Designing a small binder for a Cytophagales response regulator

How can a small protein grip a surface that mixes oily side chains with charges and exposed backbone? This site, on a response regulator from Cytophagales (possibly a single domain of it), combines helices bearing hydrophobic and amide groups with charged loops. A partner must cover the nonpolar parts while replacing the hydrogen bonds that polar groups make with water.

Target sequence: MLDKPFKVFLVDDDPFCRQLMEQAIRGLDFQDVHSFDNGAACLDALIDEPDIIFLDQMMGSVSGTDALKAIKRFNPDIYVVLVSGQQQVQVAVDSLKYGAFDYVVKDEQLLDRITAVLTKIGQVQELLASRQKTKSKFLSLFSL

Starting 63-residue binder: PTRKELLDEYLEILKDEFGFSDEELKEFEKSFNRLFPSEDYELDDAEEEVLQEALLKFAAERQ

Predicted structure:
Amino acid sequence: MLDKPFKVFLVDDDPFCRQLMEQAIRGLDFQDVHSFDNGAACLDALIDEPDIIFLDQMMGSVSGTDALKAIKRFNPDIYVVLVSGQQQVQVAVDSLKYGAFDYVVKDEQLLDRITAVLTKIGQVQELLASRQKTKSKFLSLFSL
Amino acid sequence: PTRKELLDEYLEILKDEFGFSDEELKEFEKSFNRLFPSEDYELDDAEEEVLQEALLKFAAERQ
């Protein structure tokens, strides 16, 4: 669905889950995937300009919510998807309040949920690209 | 396959091919069971392919 080389970061301190998510993302034809086992390493790598970050909510010393706030302060255009082992309504509400694009539960549907959220991001990107073309054409008509 | 059948297969691979200790196998089993809590859950071919690749990558990193 996404037709450009999106850079994807994946942050999860569970090594099996990290590999599972990475292989799922790569299986959807995302080739530029970088994984991290902690939030601090992810934050240090933001200069590499990721487009999408899958961010585990429950990471040892730096919570996913704290990392989310730092990521959005660095670049509000990054699509941050929080990933959690259990459905926690207040965490989901807080994550969206702090600018997360979506909140995904790690359960038996995880691979389908990853597919769904990446599809949503692709749809938003297509919409934004269409708006930029229309805005550019509109401004050209009134170009002075 | 069912999630139970796959877990049993994966534990054998990790033990026999990669030399995981009993404690390492226990930690893997906890992680796997958290992701796939229902023993009778049927994985389709696409899910199994992703899991198998993830297992091999995970095992290689532990070396």
């Amino acid at each position: 669905m996404l037709d450009k080389p999106f850079k994807v970061f994946l942050v999860d301190d569970d090594p099996f889950c990290r590999q599972l998510m990475e292989q799922a993302i790569r299986g959807l034809d995302f080739q530029d995937v970088h994984s991290f086992d902690n939030g601090a390493a992810c934050l240090d790598a933001l200069i590499d300009e990721p487009d999408i970050i899958f961010l585990d909510q429950m990471m040892g010393s730096v919570s996913g919510t704290d990392a989310l706030k730092a990521i959005k302060r660095f670049n509000p255009d990054i699509y941050v998807v929080l990933v959690s082992g259990q459905q926690q309504v207040q965490v989901a509400v807080d994550s969206l309040k702090y600018g997360a694009f979506d909140y995904v539960v790690k359960d038996e549907q995880l691979l389908d949920r990853i597919t769904a959220v990446l599809t949503k991001i692709g749809q938003v990107q297509e919409l934004l690209a269409s708006r930029q073309k229309t805005k550019s054409k509109f401004l050209s008509l009134f170009s002075l | 396959p069912t999630r139970k059948e796959l877990l049993d297969e994966y534990l054998e691979i990790l033990k026999d091919e990669f030399g995981f200790s009993d404690e390492e196998l226990k930690e893997f089993e906890k992680s796997f069971n958290r992701l796939f809590p229902s023993e009778d859950y049927e994985l389709d071919d696409a899910e199994e392919e992703v899991l198998q690749e993830a297992l091999l990558k995970f095992a290689a990193e532990r070396q």

All structures and binding changes here are computed, by a model that scores predicted interfaces, and none is measured. Mutations are always in the binder, and each variant is built on and compared with the running best, initially the starting design.

1. Q: Loop residue Ser38 hydrogen-bonds through its backbone to target Glu108, while Phe58 in helix 3 rests on target Pro15, Phe16 and Gln19. What does p.Ser38Thr + p.Phe58Tyr do? A: Predicted binding is stronger, and both mutations carry forward. Thr38 adds a side-chain hydrogen bond to target Glu108, Tyr58 keeps the same neighbours, and binder Leu51 reaches target Phe16. The added bond may help, though neither mutation is tested alone.

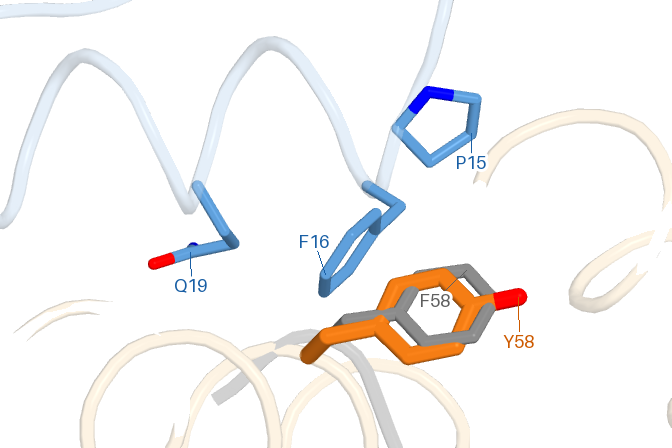
The p.Phe58Tyr site beside target Pro15, Phe16 and Gln19, with the old side chain gray, the new one orange and target residues blue. Only one of the repeated predictions is pictured each time, with dashes for its possible hydrogen bonds; some don't hold up in repeat predictions, and the text doesn't count them.

2. Q: In helix 2, Phe28 lies against target Phe16 and Ser31 hydrogen-bonds to target Asp14. How does p.Phe28Asn + p.Ser31Ile fare? A: It is far inferior by the score, and no reliable pose emerges. Losing an aromatic partner and a hydroxyl donor plausibly mismatches both target residues.

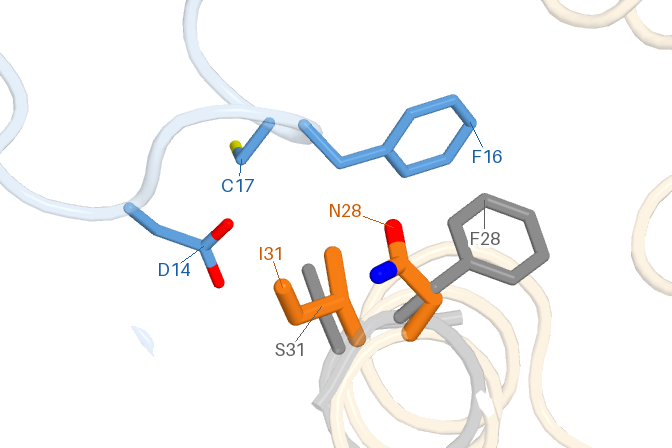
p.Ser31Ile and p.Phe28Asn, overlaid on the earlier pose, near target Asp14, Phe16 and Cys17.

3. Q: Loop residue Phe36 touches target Glu108. In helix 3, Glu47 meets target Leu111, Ala54 meets target Gln19 and Leu20, and Glu61 bonds to target Arg18 and Gln19. What follows from p.Phe36Leu + p.Glu47Phe + p.Ala54Glu + p.Glu61His? A: Predicted binding is much weaker, with uncertain placement. Crowding at binder position 54 is one candidate cause.

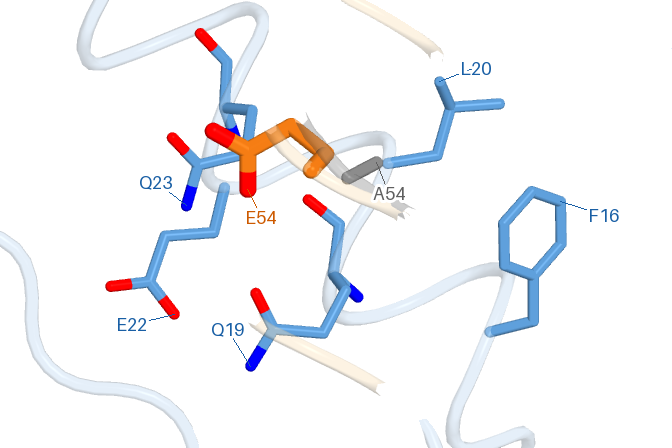
p.Ala54Glu, overlaid on the earlier pose, near target Gln19, Leu20 and Gln23.

4. Q: In the loop, Pro37 touches target Glu108 and Glu39 has no lasting contact. In helix 3, Leu51 meets target Phe16 and Leu20, and Glu53 meets target Gln23. What about p.Pro37Arg + p.Glu39Pro + p.Leu51Tyr + p.Glu53Gln? A: This variant is superior by the score and becomes the running best. Arg37 hydrogen-bonds to the backbone of target Gly85 and Lys106, and its own backbone, now with the NH that proline lacks, bonds to target Glu108. Tyr51 keeps target Leu20 and bonds to target Glu108's backbone, as binder Tyr41 ceases to. Gln53 keeps its neighbour and Pro39 stays clear. Satisfying exposed backbone probably contributes, but credit cannot be divided.

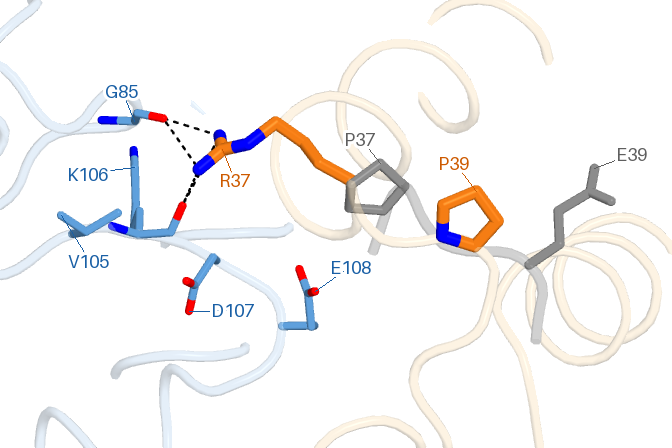
p.Pro37Arg and p.Glu39Pro with target Gly85 and Val105 through Glu108.

5. Q: Leu35 in helix 2 nestles among target Cys17, Leu20, Lys106 and Asp107. Loop residue Tyr41 covers target Glu108 and Gln109, while in helix 3 Ala46 grazes target Leu111 and Gln53 meets target Gln23. How does p.Leu35Lys + p.Tyr41His + p.Ala46Tyr + p.Gln53Asp compare? A: It is far inferior by the score and cannot be placed reliably. Lys35 may be costly, bringing charge into a partly oily pocket beside target Lys106.

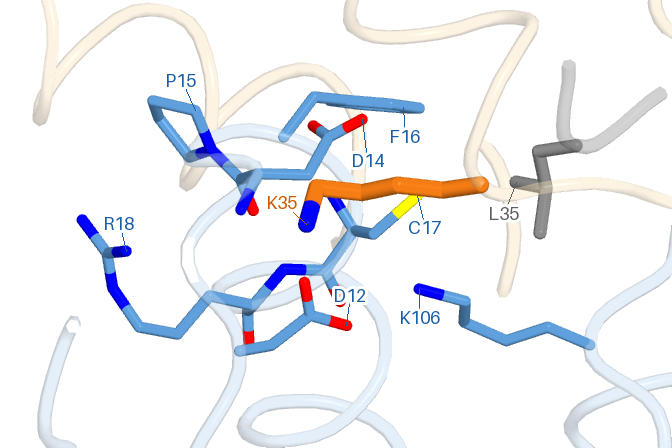
p.Leu35Lys, overlaid on the earlier pose, near target Asp14, Cys17 and Lys106.

6. Q: Phe28 and Phe32 in helix 2 contact target Phe16, Thr38 bonds to target Glu108, and Glu61 to target Gln19. What comes of p.Phe28Tyr + p.Phe32Pro + p.Thr38Val + p.Glu61Tyr? A: Predicted binding is far weaker, and the pose is unresolved. Proline could disrupt the helix, and valine lacks threonine's hydrogen-bonding hydroxyl.

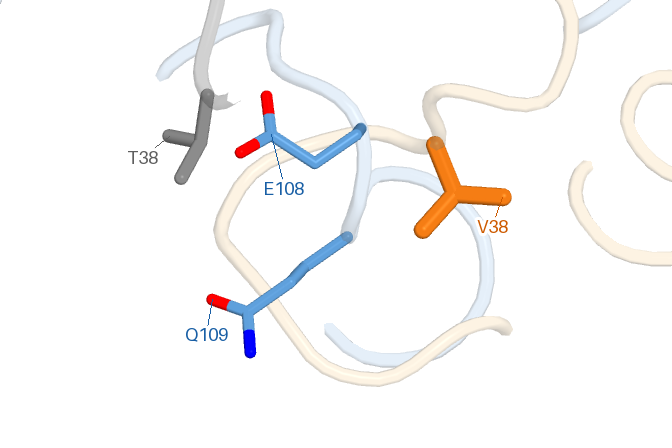
p.Thr38Val, overlaid on the earlier pose, beside target Glu108 and Gln109.

7. Q: Glu12 in helix 1 has no stable target contact, and Lys57 in helix 3 leans on target Gln19. What does p.Glu12Arg + p.Lys57Glu do? A: The result is far inferior by the score. Both positions keep their roles, but binder Phe32 loses target Phe16 and binder Tyr51 loses its hydrogen bond. The charge reversals may act indirectly, since their own contacts explain little.

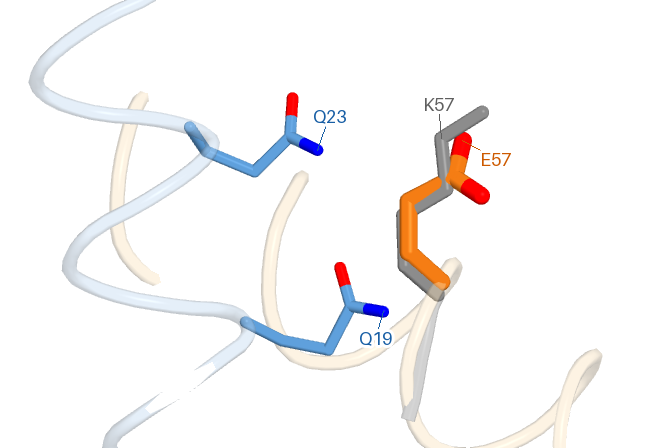
p.Lys57Glu beside target Gln19 and Gln23.

8. Q: Along helix 3, Glu47 touches target Leu111 near the like-charged Asp112, Val50 fits against target Gln23, Ala24 and Leu111, and Lys57 and Glu61 meet target Gln19. How does p.Glu47Arg + p.Val50Leu + p.Lys57Leu + p.Glu61Met fare? A: Predicted binding is much weaker, without a dependable pose. Any relief of repulsion may be outweighed by extra bulk at binder position 50 or the loss of Glu61's hydrogen bond.

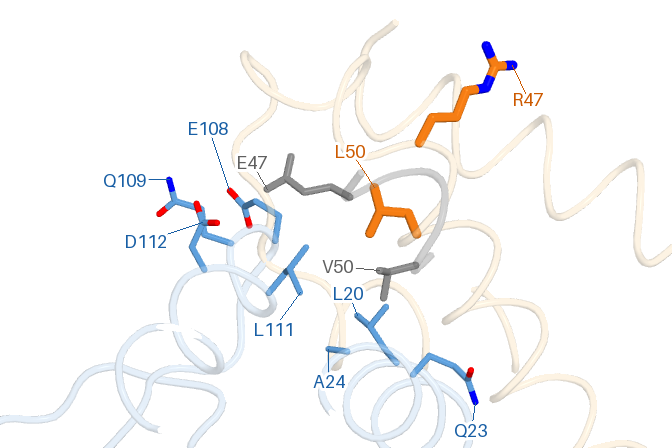
p.Val50Leu and p.Glu47Arg, overlaid on the earlier pose, near target Gln23, Ala24, Leu111 and Asp112.

9. Q: Leu35 sits by target Cys17 and Leu20, Ala46 skims target Leu111, Ala54 faces target Gln19 and Leu20, and Glu61 bonds to target Gln19. What about p.Leu35Phe + p.Ala46Gly + p.Ala54Tyr + p.Glu61Asn? A: By the score it is far inferior, and its placement is uncertain. The new rings may not fit, and glycine could loosen helix 3.

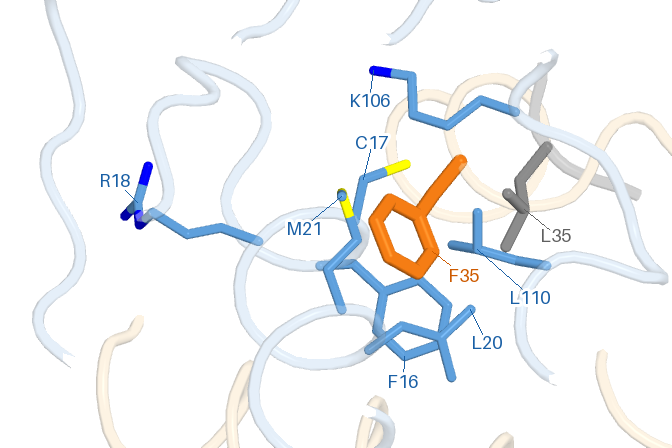
p.Leu35Phe, overlaid on the earlier pose, near target Cys17, Leu20 and Lys106.

10. Q: Tyr41 spans target Glu108 and Gln109, and Glu61 hydrogen-bonds to target Gln19. What follows from p.Tyr41His + p.Glu61Asp? A: Predicted binding is weaker. Asp61 keeps the bond, but His41 reaches only target Glu108. Binder Tyr51 loses its hydrogen bond and binder Leu35 loses target Asp107, suggesting that the smaller ring supports this region less well.

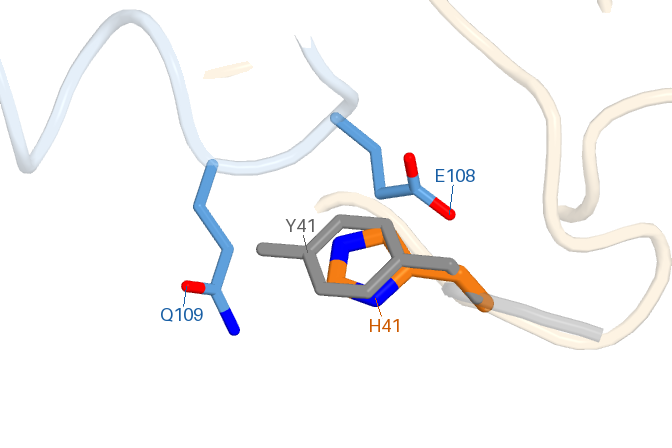
p.Tyr41His beside target Glu108 and Gln109.

11. Q: Arg37 bonds to target Gly85, Lys106 and Glu108, and Tyr41 lies on target Glu108 and Gln109. How does p.Arg37Pro + p.Tyr41Leu compare? A: It is far inferior by the score. Both new residues only brush target Glu108, and binder Leu35 loses target Lys106 and Asp107. Proline cannot donate arginine's hydrogen bonds, which probably loosens the loop's hold.

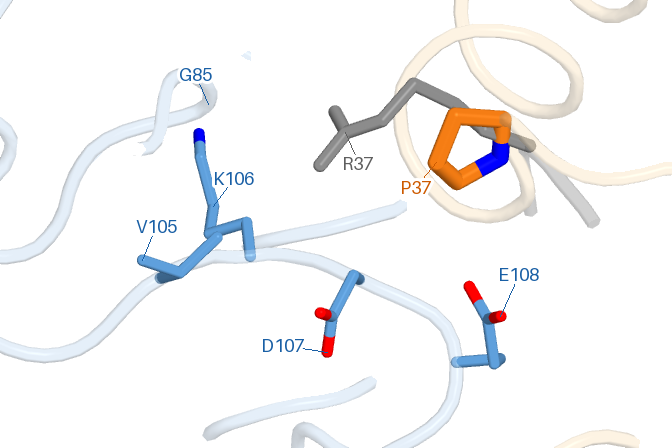
p.Arg37Pro with target Gly85, Lys106 and Glu108.

12. Q: Ala54 lies against target Gln19 and Leu20, and Glu61 bonds to target Gln19. What does p.Ala54Trp + p.Glu61Ala do? A: Predicted binding is far weaker, with no trustworthy pose. All three enlargements of Ala54 end this way, suggesting tight space, but each also replaces Glu61, so the causes remain entangled.

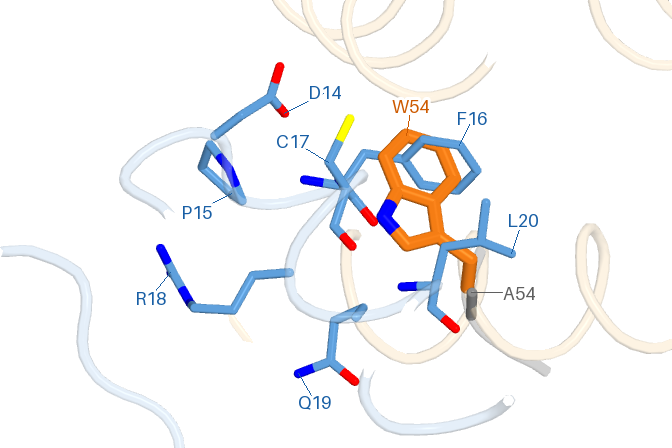
p.Ala54Trp, overlaid on the earlier pose, near target Phe16, Gln19 and Leu20.

13. Q: Arg37 and Tyr41 engage the target loop around Glu108, while in helix 3 Lys57 touches target Gln19 and Arg62 grazes target Pro15. What comes of p.Arg37Pro + p.Tyr41Leu + p.Lys57Ala + p.Arg62Met? A: The variant is far inferior by the score. Met62 settles on target Pro15, Ala57 retains target Gln19, and Pro37 and Leu41 touch target Glu108. This packing apparently cannot replace the lost hydrogen bonds.

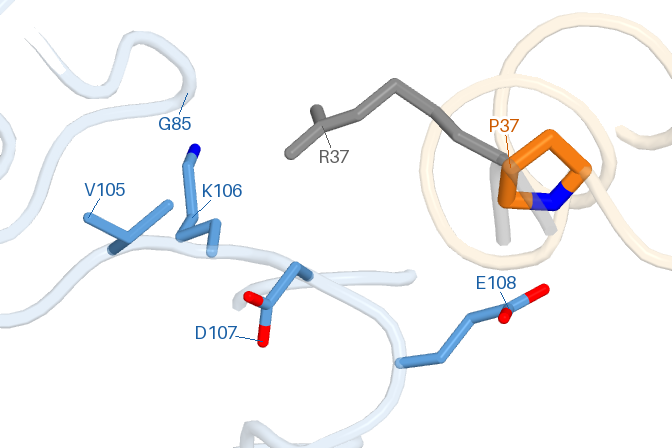
p.Arg37Pro near target Gly85 and Val105 through Glu108.

14. Q: Leu35 and Tyr51 share target Leu20, Tyr51 also bonds to target Glu108, Lys57 meets target Gln19, and Tyr58 covers target Pro15, Phe16 and Gln19. How does p.Leu35Gln + p.Tyr51Trp + p.Lys57Val + p.Tyr58Asp fare? A: Predicted binding is much weaker, and no pose is convincing. Gln35 and Asp58 likely cover the oily patch poorly, and Trp51 lacks the hydroxyl.

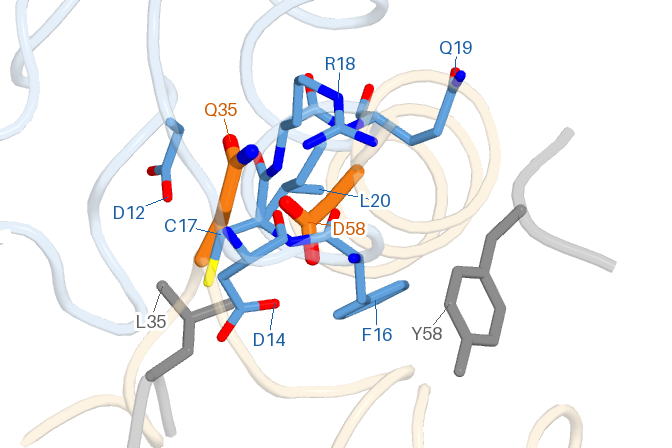
p.Leu35Gln and p.Tyr58Asp, overlaid on the earlier pose, near target Phe16, Cys17, Gln19 and Leu20.

15. Q: Phe36 rests on target Glu108, and Arg37 bonds to target Gly85, Lys106 and Glu108. What about p.Phe36Leu + p.Arg37Leu? A: This pair is far inferior by the score. The binder shifts, neither leucine holds a lasting contact, and binder Ser31 loses its bond to target Asp14. Leucine retains a backbone NH, so side chains seem to matter here too.

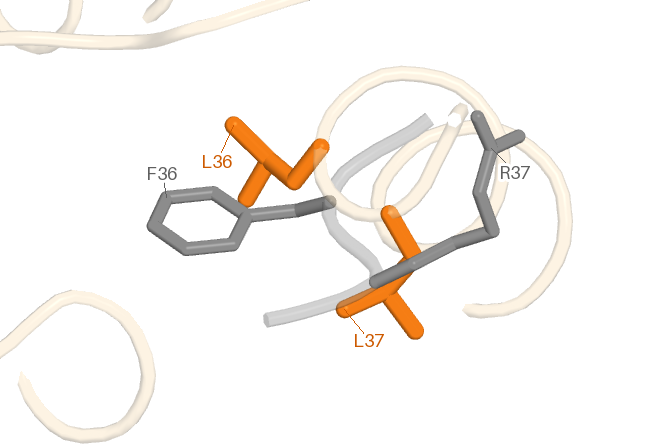
p.Arg37Leu and p.Phe36Leu, with the old binder overlaid on the new pose and no target residue near enough to draw.

16. Q: Ala46 and Glu47 border target Leu111, Tyr51 links target Leu20 and Glu108, and Leu55 in helix 3 skims target Phe16. What follows from p.Ala46Arg + p.Glu47Asp + p.Tyr51Thr + p.Leu55Tyr? A: Predicted binding is far weaker. Arg46, Asp47 and Tyr55 keep similar contacts, but Thr51 merely grazes target Phe16 and Leu20. It is probably too short to bridge to the target loop.

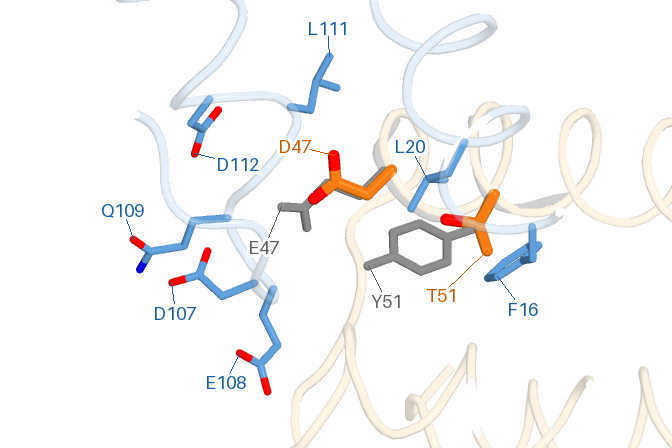
p.Tyr51Thr and p.Glu47Asp near target Leu20, Glu108, Leu111 and Asp112.

17. Q: Leu35 contacts target Cys17, Leu20, Lys106 and Asp107, Glu47 meets target Leu111, Tyr51 joins target Leu20 and Glu108, and Lys57 touches target Gln19. What does p.Leu35Glu + p.Glu47Gly + p.Tyr51Glu + p.Lys57Phe do? A: It is far inferior by the score. Glu35 forms a salt bridge with target Lys106 but approaches the like-charged Asp14 and gives up the oily contacts. Glu51 loses the hydrogen bond, Gly47 hardly reaches target Leu111, and Phe57 adds target Gln23. The gains evidently fall short of the losses.

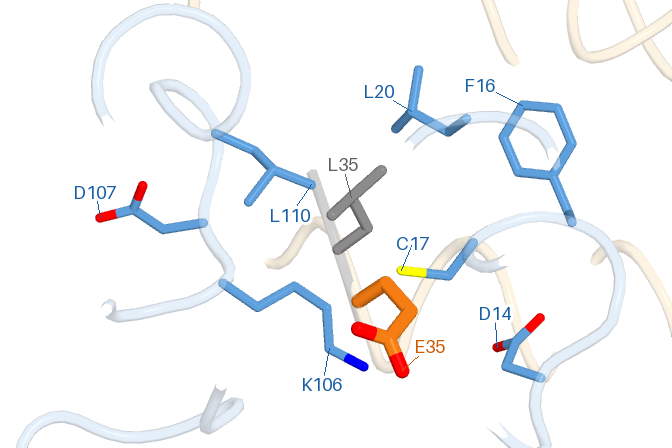
p.Leu35Glu among target Asp14, Cys17, Leu20 and Lys106.

The best design overall is variant 4, carrying p.Pro37Arg + p.Ser38Thr + p.Glu39Pro + p.Leu51Tyr + p.Glu53Gln + p.Phe58Tyr. Its interface is modelled with confidence, and its predicted binding is far stronger than that of the starting design.

Final sequence: PTRKELLDEYLEILKDEFGFSDEELKEFEKSFNRLFRTPDYELDDAEEEVYQQALLKYAAERQ

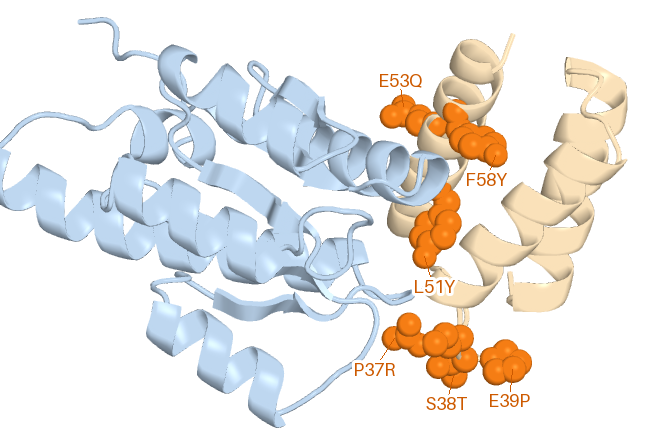
The final complex, with the target pale blue, the binder pale orange and side chains differing from the start as orange spheres.

What does this target want? Because mutations come in groups, each preference is an inference. The predictions favor nonpolar cover for target Phe16, Cys17 and Leu20, supplied by aromatic rings at binder positions 28, 32 and 58 and leucine at 35. They favor hydrogen bonds to target Gly85, Lys106 and Glu108 from binder Arg37, Thr38 and Tyr51, with binder Phe36 and Tyr41 packed alongside. Compact Val50 and Ala54 in the binder appear to suit the close approach to the target helix. At the rim, binder Ser31 and Arg34 pair with target Asp14, while binder Lys57 and an acid at 61 engage target Gln19.

The predictions disfavor polar or bulkier replacements for binder Leu35, enlarging Ala54, shortening Tyr51, putting proline in helix 2, and trading the loop's hydrogen-bond donors for hydrophobic residues.